A helical minibinder against an ADF-H domain protein from Emiliania huxleyi

The binder covered a largely acidic surface on an ADF-H domain-containing protein from Emiliania huxleyi. Loops supplied a hydrophobic patch of isoleucine and proline, flanked by aspartates and glutamates. All structures were computer models, and every outcome was a prediction drawn from them, not a measurement.

Target: MYMADEVLGYKMADGMSAAIKSFQLRGSSGDAMVIRIVHSSDELQIEESCKGLSSIEDLAEKIEDAIEPRYLLFIHKQSHTDGRVSYPIAFVVFMPPNVPASLKMMYTRLVPALVEKFRVAKQFSLSDPEDLTTEWLEEKLAGR

Starting binder, 79 residues: VSYRFRQLLAAFQFRLARLRAIVDAGRAGPRTRRRYERLARRYRRFRREHAGDPPDEETERALALFEYYLERLRRRLAQ

Backbone model:
Amino acid sequence: MYMADEVLGYKMADGMSAAIKSFQLRGSSGDAMVIRIVHSSDELQIEESCKGLSSIEDLAEKIEDAIEPRYLLFIHKQSHTDGRVSYPIAFVVFMPPNVPASLKMMYTRLVPALVEKFRVAKQFSLSDPEDLTTEWLEEKLAGR
Amino acid sequence: VSYRFRQLLAAFQFRLARLRAIVDAGRAGPRTRRRYERLARRYRRFRREHAGDPPDEETERALALFEYYLERLRRRLAQ
Repeated sequence: MYMADEVLGYKMADGMSAAIKSFQLRGSSGDAMVIRIVHSSDELQIEESCKGLSSIEDLAEKIEDAIEPRYLLFIHKQSHTDGRVSYPIAFVVFMPPNVPASLKMMYTRLVPALVEKFRVAKQFSLSDPEDLTTEWLEEKLAGR
Repeated sequence: VSYRFRQLLAAFQFRLARLRAIVDAGRAGPRTRRRYERLARRYRRFRREHAGDPPDEETERALALFEYYLERLRRRLAQ
């Protein structure tokens, strides 16, 4: 297949589209992806894939020292008051403080297309890994 | 100092300011104490990892000020 997936001039790295599709269709709760833009190659790349994390707090540990933005995907097990269980994919844009404006713009511009590509209802943003908690996530997913 | 150094310091300053705000509001609890402990541990690691990259005078003053407030917060959380 030559028709490369692109998002505003950034291509998905080799195998990334297939990995995202597998994540969406066959992923389990606690699976996560950390995604970055690699400016030198104009690519989106999966920096890390995680399987079976106990909670989103474990994902927060993966980004604790990141000084540049990251896109985060996490599969959450959501229990509903009617007894139903669902497995929403959370899409979080991690934007650390004091990021240069050009880098912030670069990550922000891609968000609408990535919301569509990842098949999520919306995105959430935060700047402090300590805010990336199960309580926060459940509030955000429910507070619609 | 390097770009990474500046960005990490900015992140530490941001996180300390957030903890100070929680304590100032009288909302400190066990979770706040654990966040402080993680912050302090990570800051000590940061300083060790960058010991070979001496800061200029302005950065040195910022580090000294950060460490002063970090210690004051420790004392407040110990009350």

The binder's first helix lay across the target's Ile67, Pro97 and Asn98, while its second offered arginines to the target's Glu64, Asp65, Asp128 and Glu130. Each variant was built on, and compared with, the best design so far, called the baseline. Edits always refer to the binder.

1. The first variant combined A11I, R35Y and R42Y. Binder Ala11 had grazed the target's Pro97, Arg35 had formed a salt bridge with target Asp128, and Arg42 had paired with target Glu64 and Glu130. The variant ranked better and became the baseline. Ile11 lay against the target's Ile67 and Pro97, Tyr35 hydrogen-bonded to its Asp128, and Tyr42 rested on its Glu64. Fuller coverage of the hydrophobic patch may have outweighed the lost salt bridges.

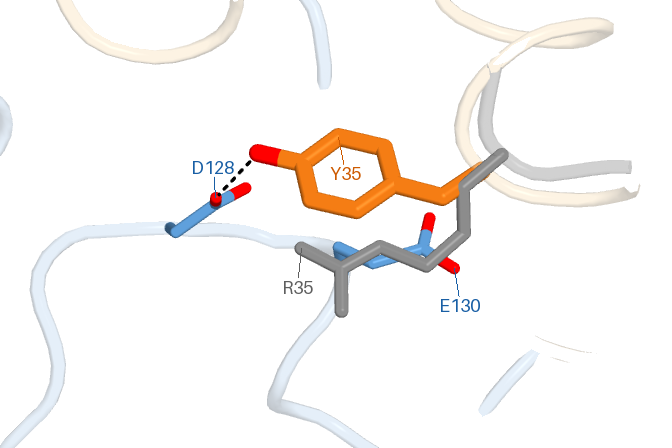
R35Y is shown near Asp128 and Glu130, with the old side chain gray, the new one orange and target residues blue. In every panel, a dashed line is a polar contact in that particular model; the description keeps to bonds found in a majority of the models.

2. F14H, R45K and L63F altered a phenylalanine resting on the target's Pro97, an arginine skimming its Asp65, and a third-helix leucine with no lasting target contact. These edits were predicted to impair binding. His14 still met the proline, Lys45 gained a salt bridge to the aspartate, and Phe63 stayed off the interface. The contacts did not explain the decline.

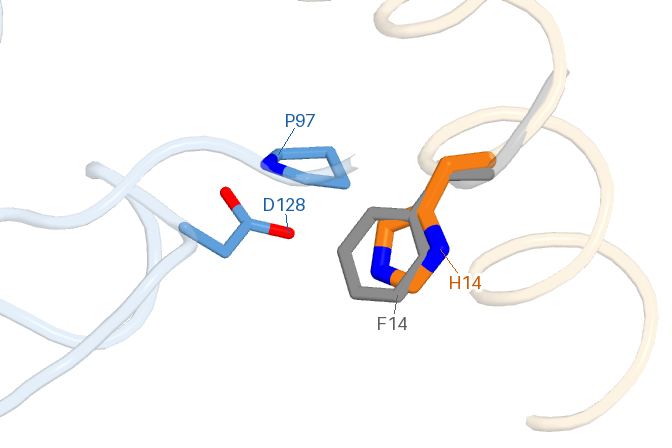
F14H is shown beside target Pro97 and Asp128.

3. Next came R4S, R15E and Y42R. Binder Arg4 had engaged the target's Asp65 and Ile67, Arg15 its Asp128 and Glu64 backbone, and Tyr42 its Glu64. The variant ranked far worse, with no reliable placement on the target. Serine probably lacked the reach of Arg4, and Glu15 would have brought negative charge toward an aspartate.

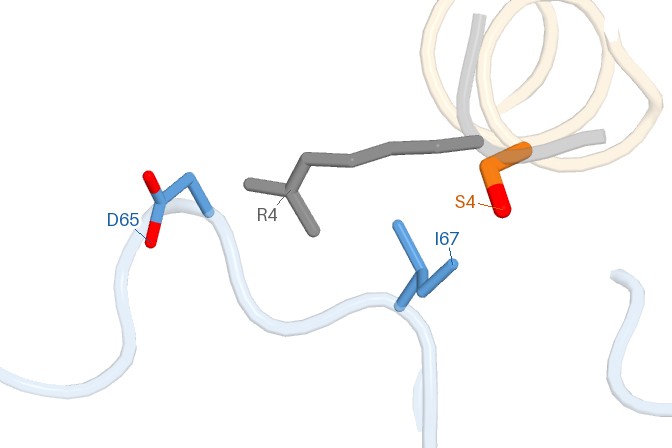
R4S is overlaid on the baseline pose near target Asp65 and Ile67.

4. L8I, R18N and Y42L replaced a leucine touching the target's Asp65 and Ile67, an arginine bridging its Asp128 and Asp131, and the tyrosine on its Glu64. Predicted binding was much weaker, and the binder's position became uncertain. A short, neutral asparagine could not replace those salt bridges, which made R18N a plausible contributor.

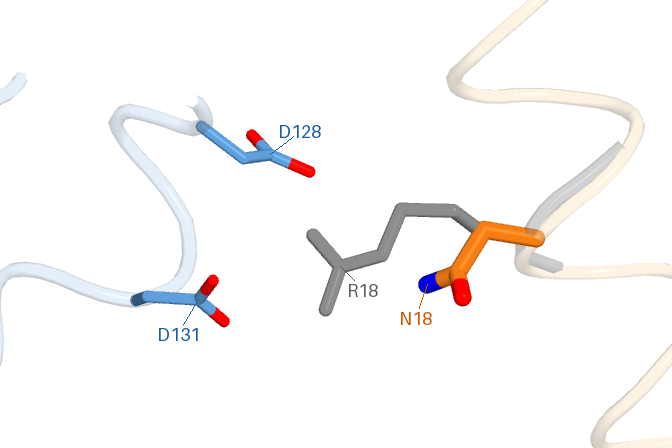
R18N is overlaid on the baseline pose near target Asp128 and Asp131.

5. L8Q changed the same leucine beside the target's Asp65 and Ile67, while E57A and E60R changed third-helix glutamates without persistent target contacts. This variant was predicted to bind more tightly, and all its edits were carried forward. Gln8 only brushed target Ile67, binder Tyr3 hydrogen-bonded to target Glu68, and Tyr42 shifted to target Asp65, bonding to its backbone. Ala57 and Arg60 stayed clear, but the binder's greater positive charge may have suited the acidic surface.

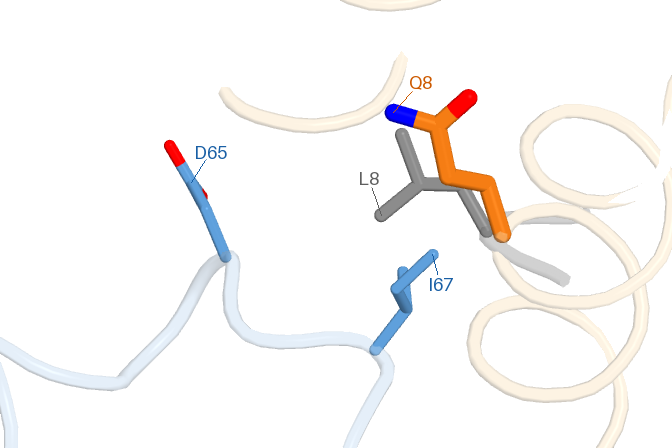
L8Q is shown beside target Asp65 and Ile67.

6. I11V, F14G and R45N were tried together. Binder Ile11 had covered the target's Ile67 and Pro97, Phe14 had met its Pro97 and Asp128, and Arg45 now paired with its Glu64 and Asp65. The result ranked far worse and yielded no trustworthy complex. Trimming neighboring hydrophobic side chains probably uncovered the patch, and glycine may also have destabilized the helix.

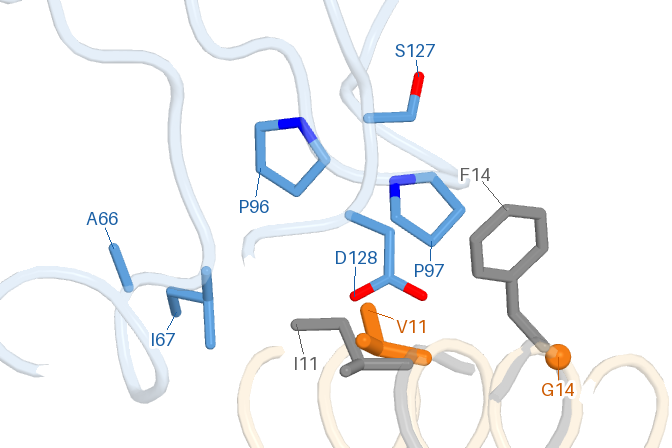
I11V and F14G are overlaid on the baseline pose near target Ile67, Pro97 and Asp128.

7. In R4Y, Q8N and Y42M, the outgoing arginine had lain on the target's Ile67, the glutamine had grazed it, and the tyrosine had bonded to the backbone of target Asp65. A large drop in predicted binding followed, with no dependable pose. Methionine's side chain could not donate that hydrogen bond, and asparagine favors helices less than glutamine, so either might have contributed.

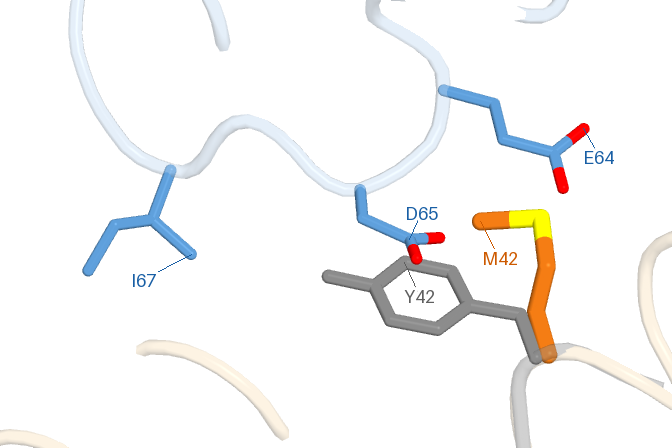
Y42M is overlaid on the baseline pose near target Glu64, Asp65 and Ile67.

8. R15K, Y35R and R38D edited the binder's Arg15 and Tyr35, both bonded to target Asp128, and Arg38, paired with target Glu130. The variant ranked far worse and could not be placed with confidence. Asp38 would have faced a glutamate, so charge repulsion was a likely factor.

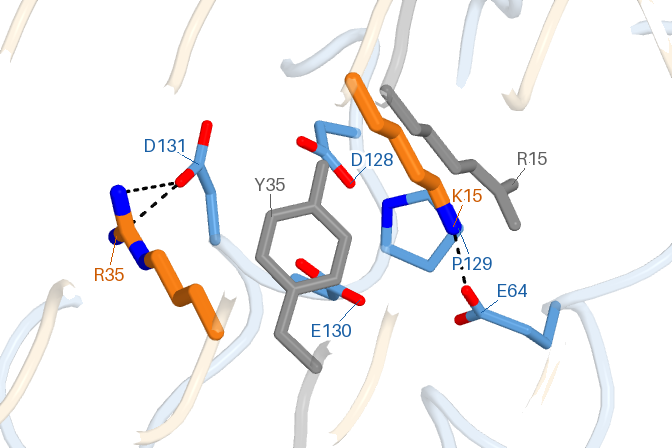
R15K and Y35R are shown near target Glu64, Asp128 and Glu130.

9. Q7F, F14Y and R45L replaced a glutamine against the target's Ile67, the phenylalanine on its Pro97 and Asp128, and the arginine between its Glu64 and Asp65. They were predicted to impair binding severely, leaving the docking unresolved. Leucine could form no salt bridges, and the bulkier residues at 7 and 14 may have crowded the target's loops.

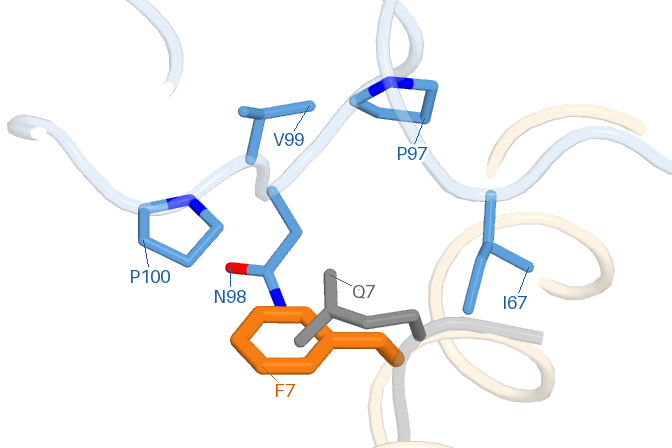
Q7F is overlaid on the baseline pose near target Ile67, Pro97 and Asn98.

10. Before A10P, R18K and R45A, binder Ala10 had touched the target's Asn98, Arg18 had bridged its Asp128 and Asp131, and Arg45 its Glu64 and Asp65. This combination ranked far worse. Pro10 and Lys18 kept the same partners, but Ala45 lost contact and Tyr42 gave up its backbone hydrogen bond. Those losses, or proline distorting the first helix, could have been responsible.

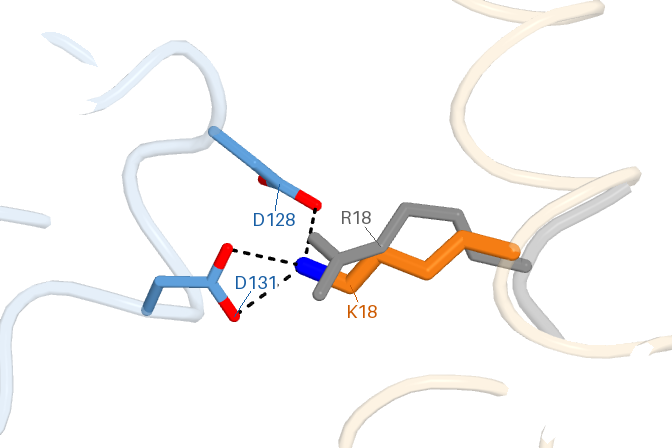
R18K is shown beside target Asp128 and Asp131.

11. F14V, R27G and Y42R changed the phenylalanine on the target's Pro97 and Asp128, a loop arginine off the interface, and the tyrosine on its Asp65. The edits were predicted to improve binding and entered the baseline. Val14 still touched the proline, and Arg42 bonded to the backbone of target Glu64. Binder Arg15 now lay against the target's Pro97 and Asp128 and bonded to its Ser127 backbone, while Tyr3 lost contact. Valine may have made room for Arg15 while remaining hydrophobic, though its effect was not isolated.

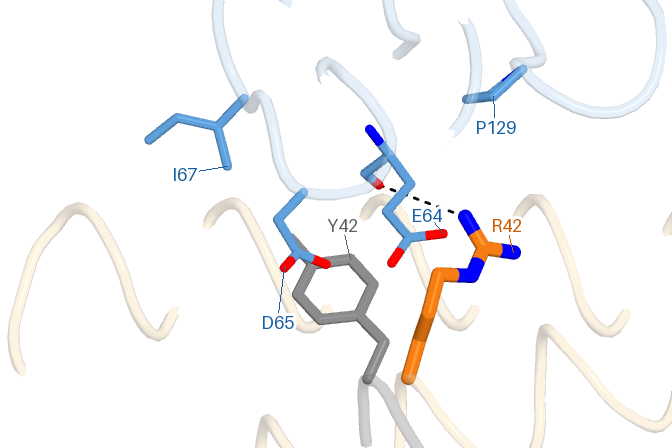
Y42R is shown near target Glu64, Asp65, Ile67 and Pro129.

12. A10P, V14T and R38I replaced the binder's contacts with target Asn98, Pro97 and Glu130, respectively. Much weaker binding was predicted, and no convincing pose emerged. Proline again risked bending the helix, threonine added polarity at the hydrophobic patch, and isoleucine removed a salt bridge.

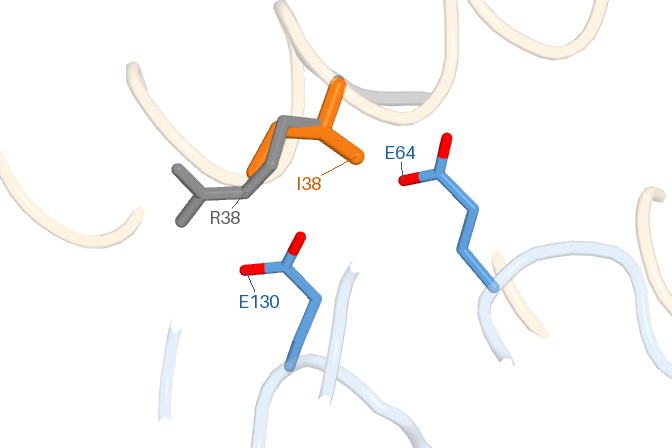
R38I is overlaid on the baseline pose near target Glu64 and Glu130.

13. R4K, R15K and R38K exchanged arginines that had met the target's Ile67, its Pro97, Ser127 and Asp128, and its Glu130, respectively. The variant ranked worse. Lys4 and Lys38 kept their partners, but Lys15 paired with target Glu64 and Asp128 while losing the proline contact and the Ser127 backbone bond. Charge was unchanged, so arginine's flat, hydrogen-bonding tip probably mattered.

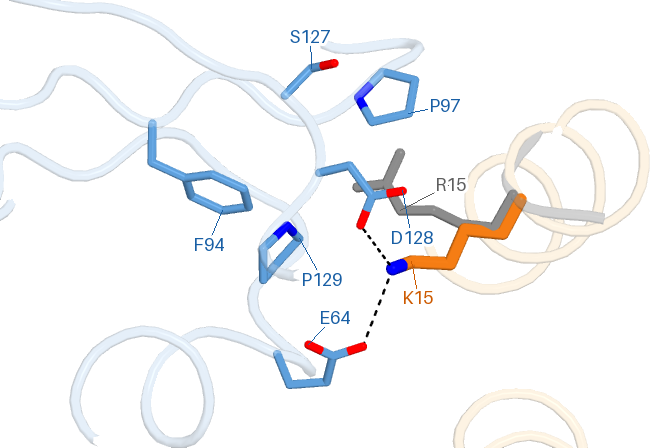
R15K is shown near target Glu64, Pro97, Ser127 and Asp128.

14. R4Y and Q8L altered residues beside the target's Ile67, and Y35A removed a ring that had bonded to its Asp128 and rested on its Glu130. This variant was predicted to bind more weakly. Tyr4 and Leu8 each touched target Asp65 and Ile67, yet Ala35 kept only the glutamate contact. Binder Gln7 also lost a hydrogen bond to target Asn98, and Ala10 left that residue. The added packing apparently did not make up for these losses.

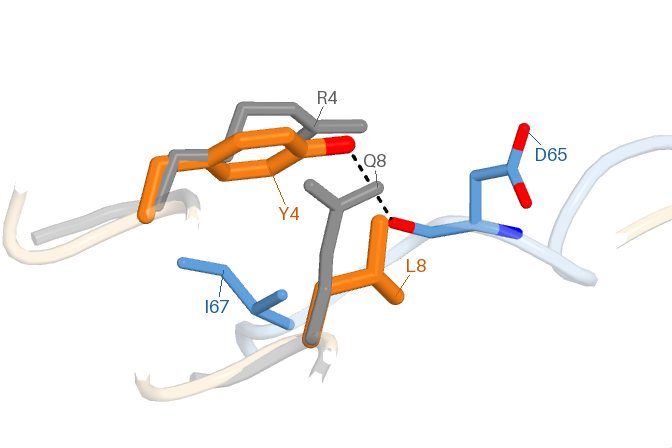
R4Y and Q8L are shown beside target Asp65 and Ile67.

15. R15D, R18A and R42Q replaced the arginines holding the target's Asp128, with Arg18 also reaching its Asp131, and the arginine on its Glu64. The design ranked far worse, without a credible bound arrangement. Removing positive charges and adding an aspartate probably turned attraction into repulsion around target Asp128.

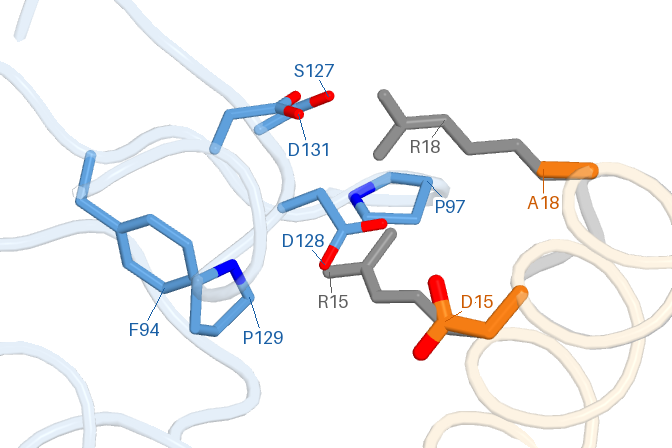
R15D and R18A are overlaid on the baseline pose near target Pro97, Asp128 and Asp131.

16. G27A, R31K and R42Y changed a loop glycine away from the target, an arginine paired with target Glu135, and the arginine on target Glu64. The ranking was essentially unchanged, so the baseline stayed. Lys31 merely brushed target Glu130, while Tyr42 rested on target Glu61 and Glu64 and hydrogen-bonded to the former. Binder Arg4 gained a salt bridge to target Asp65, so gains and losses may have balanced.

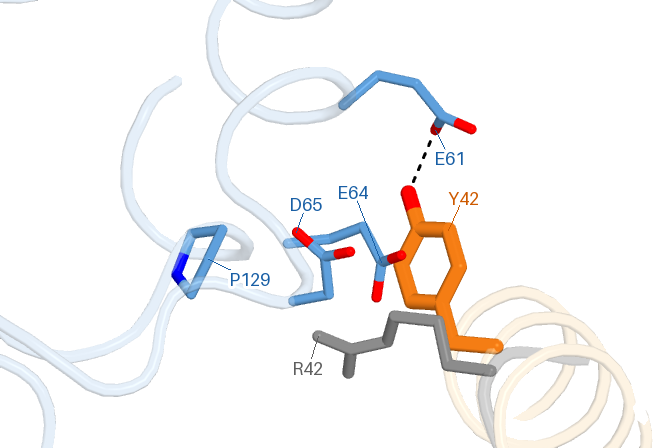
R42Y is shown near target Glu61, Glu64 and Asp65.

Variant 11 was the best overall, ranking far better than the start with a confidently modelled interface. It carried L8Q, A11I, F14V, R27G, R35Y, E57A and E60R, with position 42 back at arginine.

Final binder: VSYRFRQQLAIFQVRLARLRAIVDAGGAGPRTRRYYERLARRYRRFRREHAGDPPDAETRRALALFEYYLERLRRRLAQ

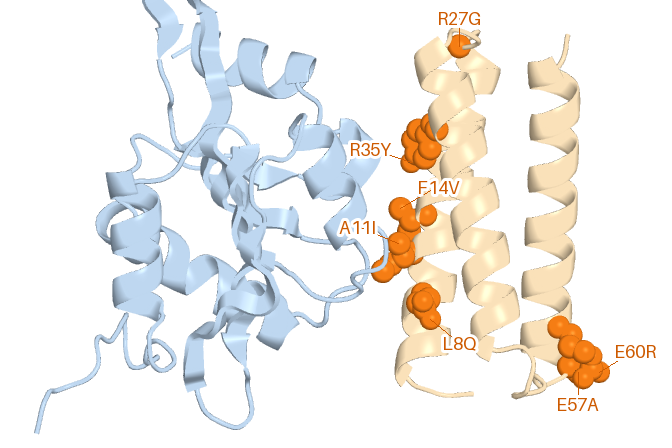
The final complex shows the target in pale blue and the binder in pale orange, with side chains that differ from the start as orange spheres.

Because edits always came in groups, preferences at single positions remained inferences. The predictions favored a small hydrophobic center, with binder Ile11 and Val14 covering the target's Ile67 and Pro97. Beside it, binder Arg4 and Gln7 lay on target Ile67, and Gln7 and Ala10 met target Asn98.

Around that center, the predictions favored long, positive side chains: binder Arg15 and Arg18 at target Asp128, Arg18 also at Asp131, Arg31 and Arg38 at target Glu135 and Glu130, and Arg41 and Arg45 at the target's Glu64 and Asp65 loop. Hydrogen-bond donors suited binder positions 35 and 42, with tyrosine at the first and arginine or tyrosine at the second. The predictions disfavored designs with acidic residues at 15 or 38, lysine at 15, neutral residues at 18 or 45, proline at 10, and glycine or polar side chains at 14.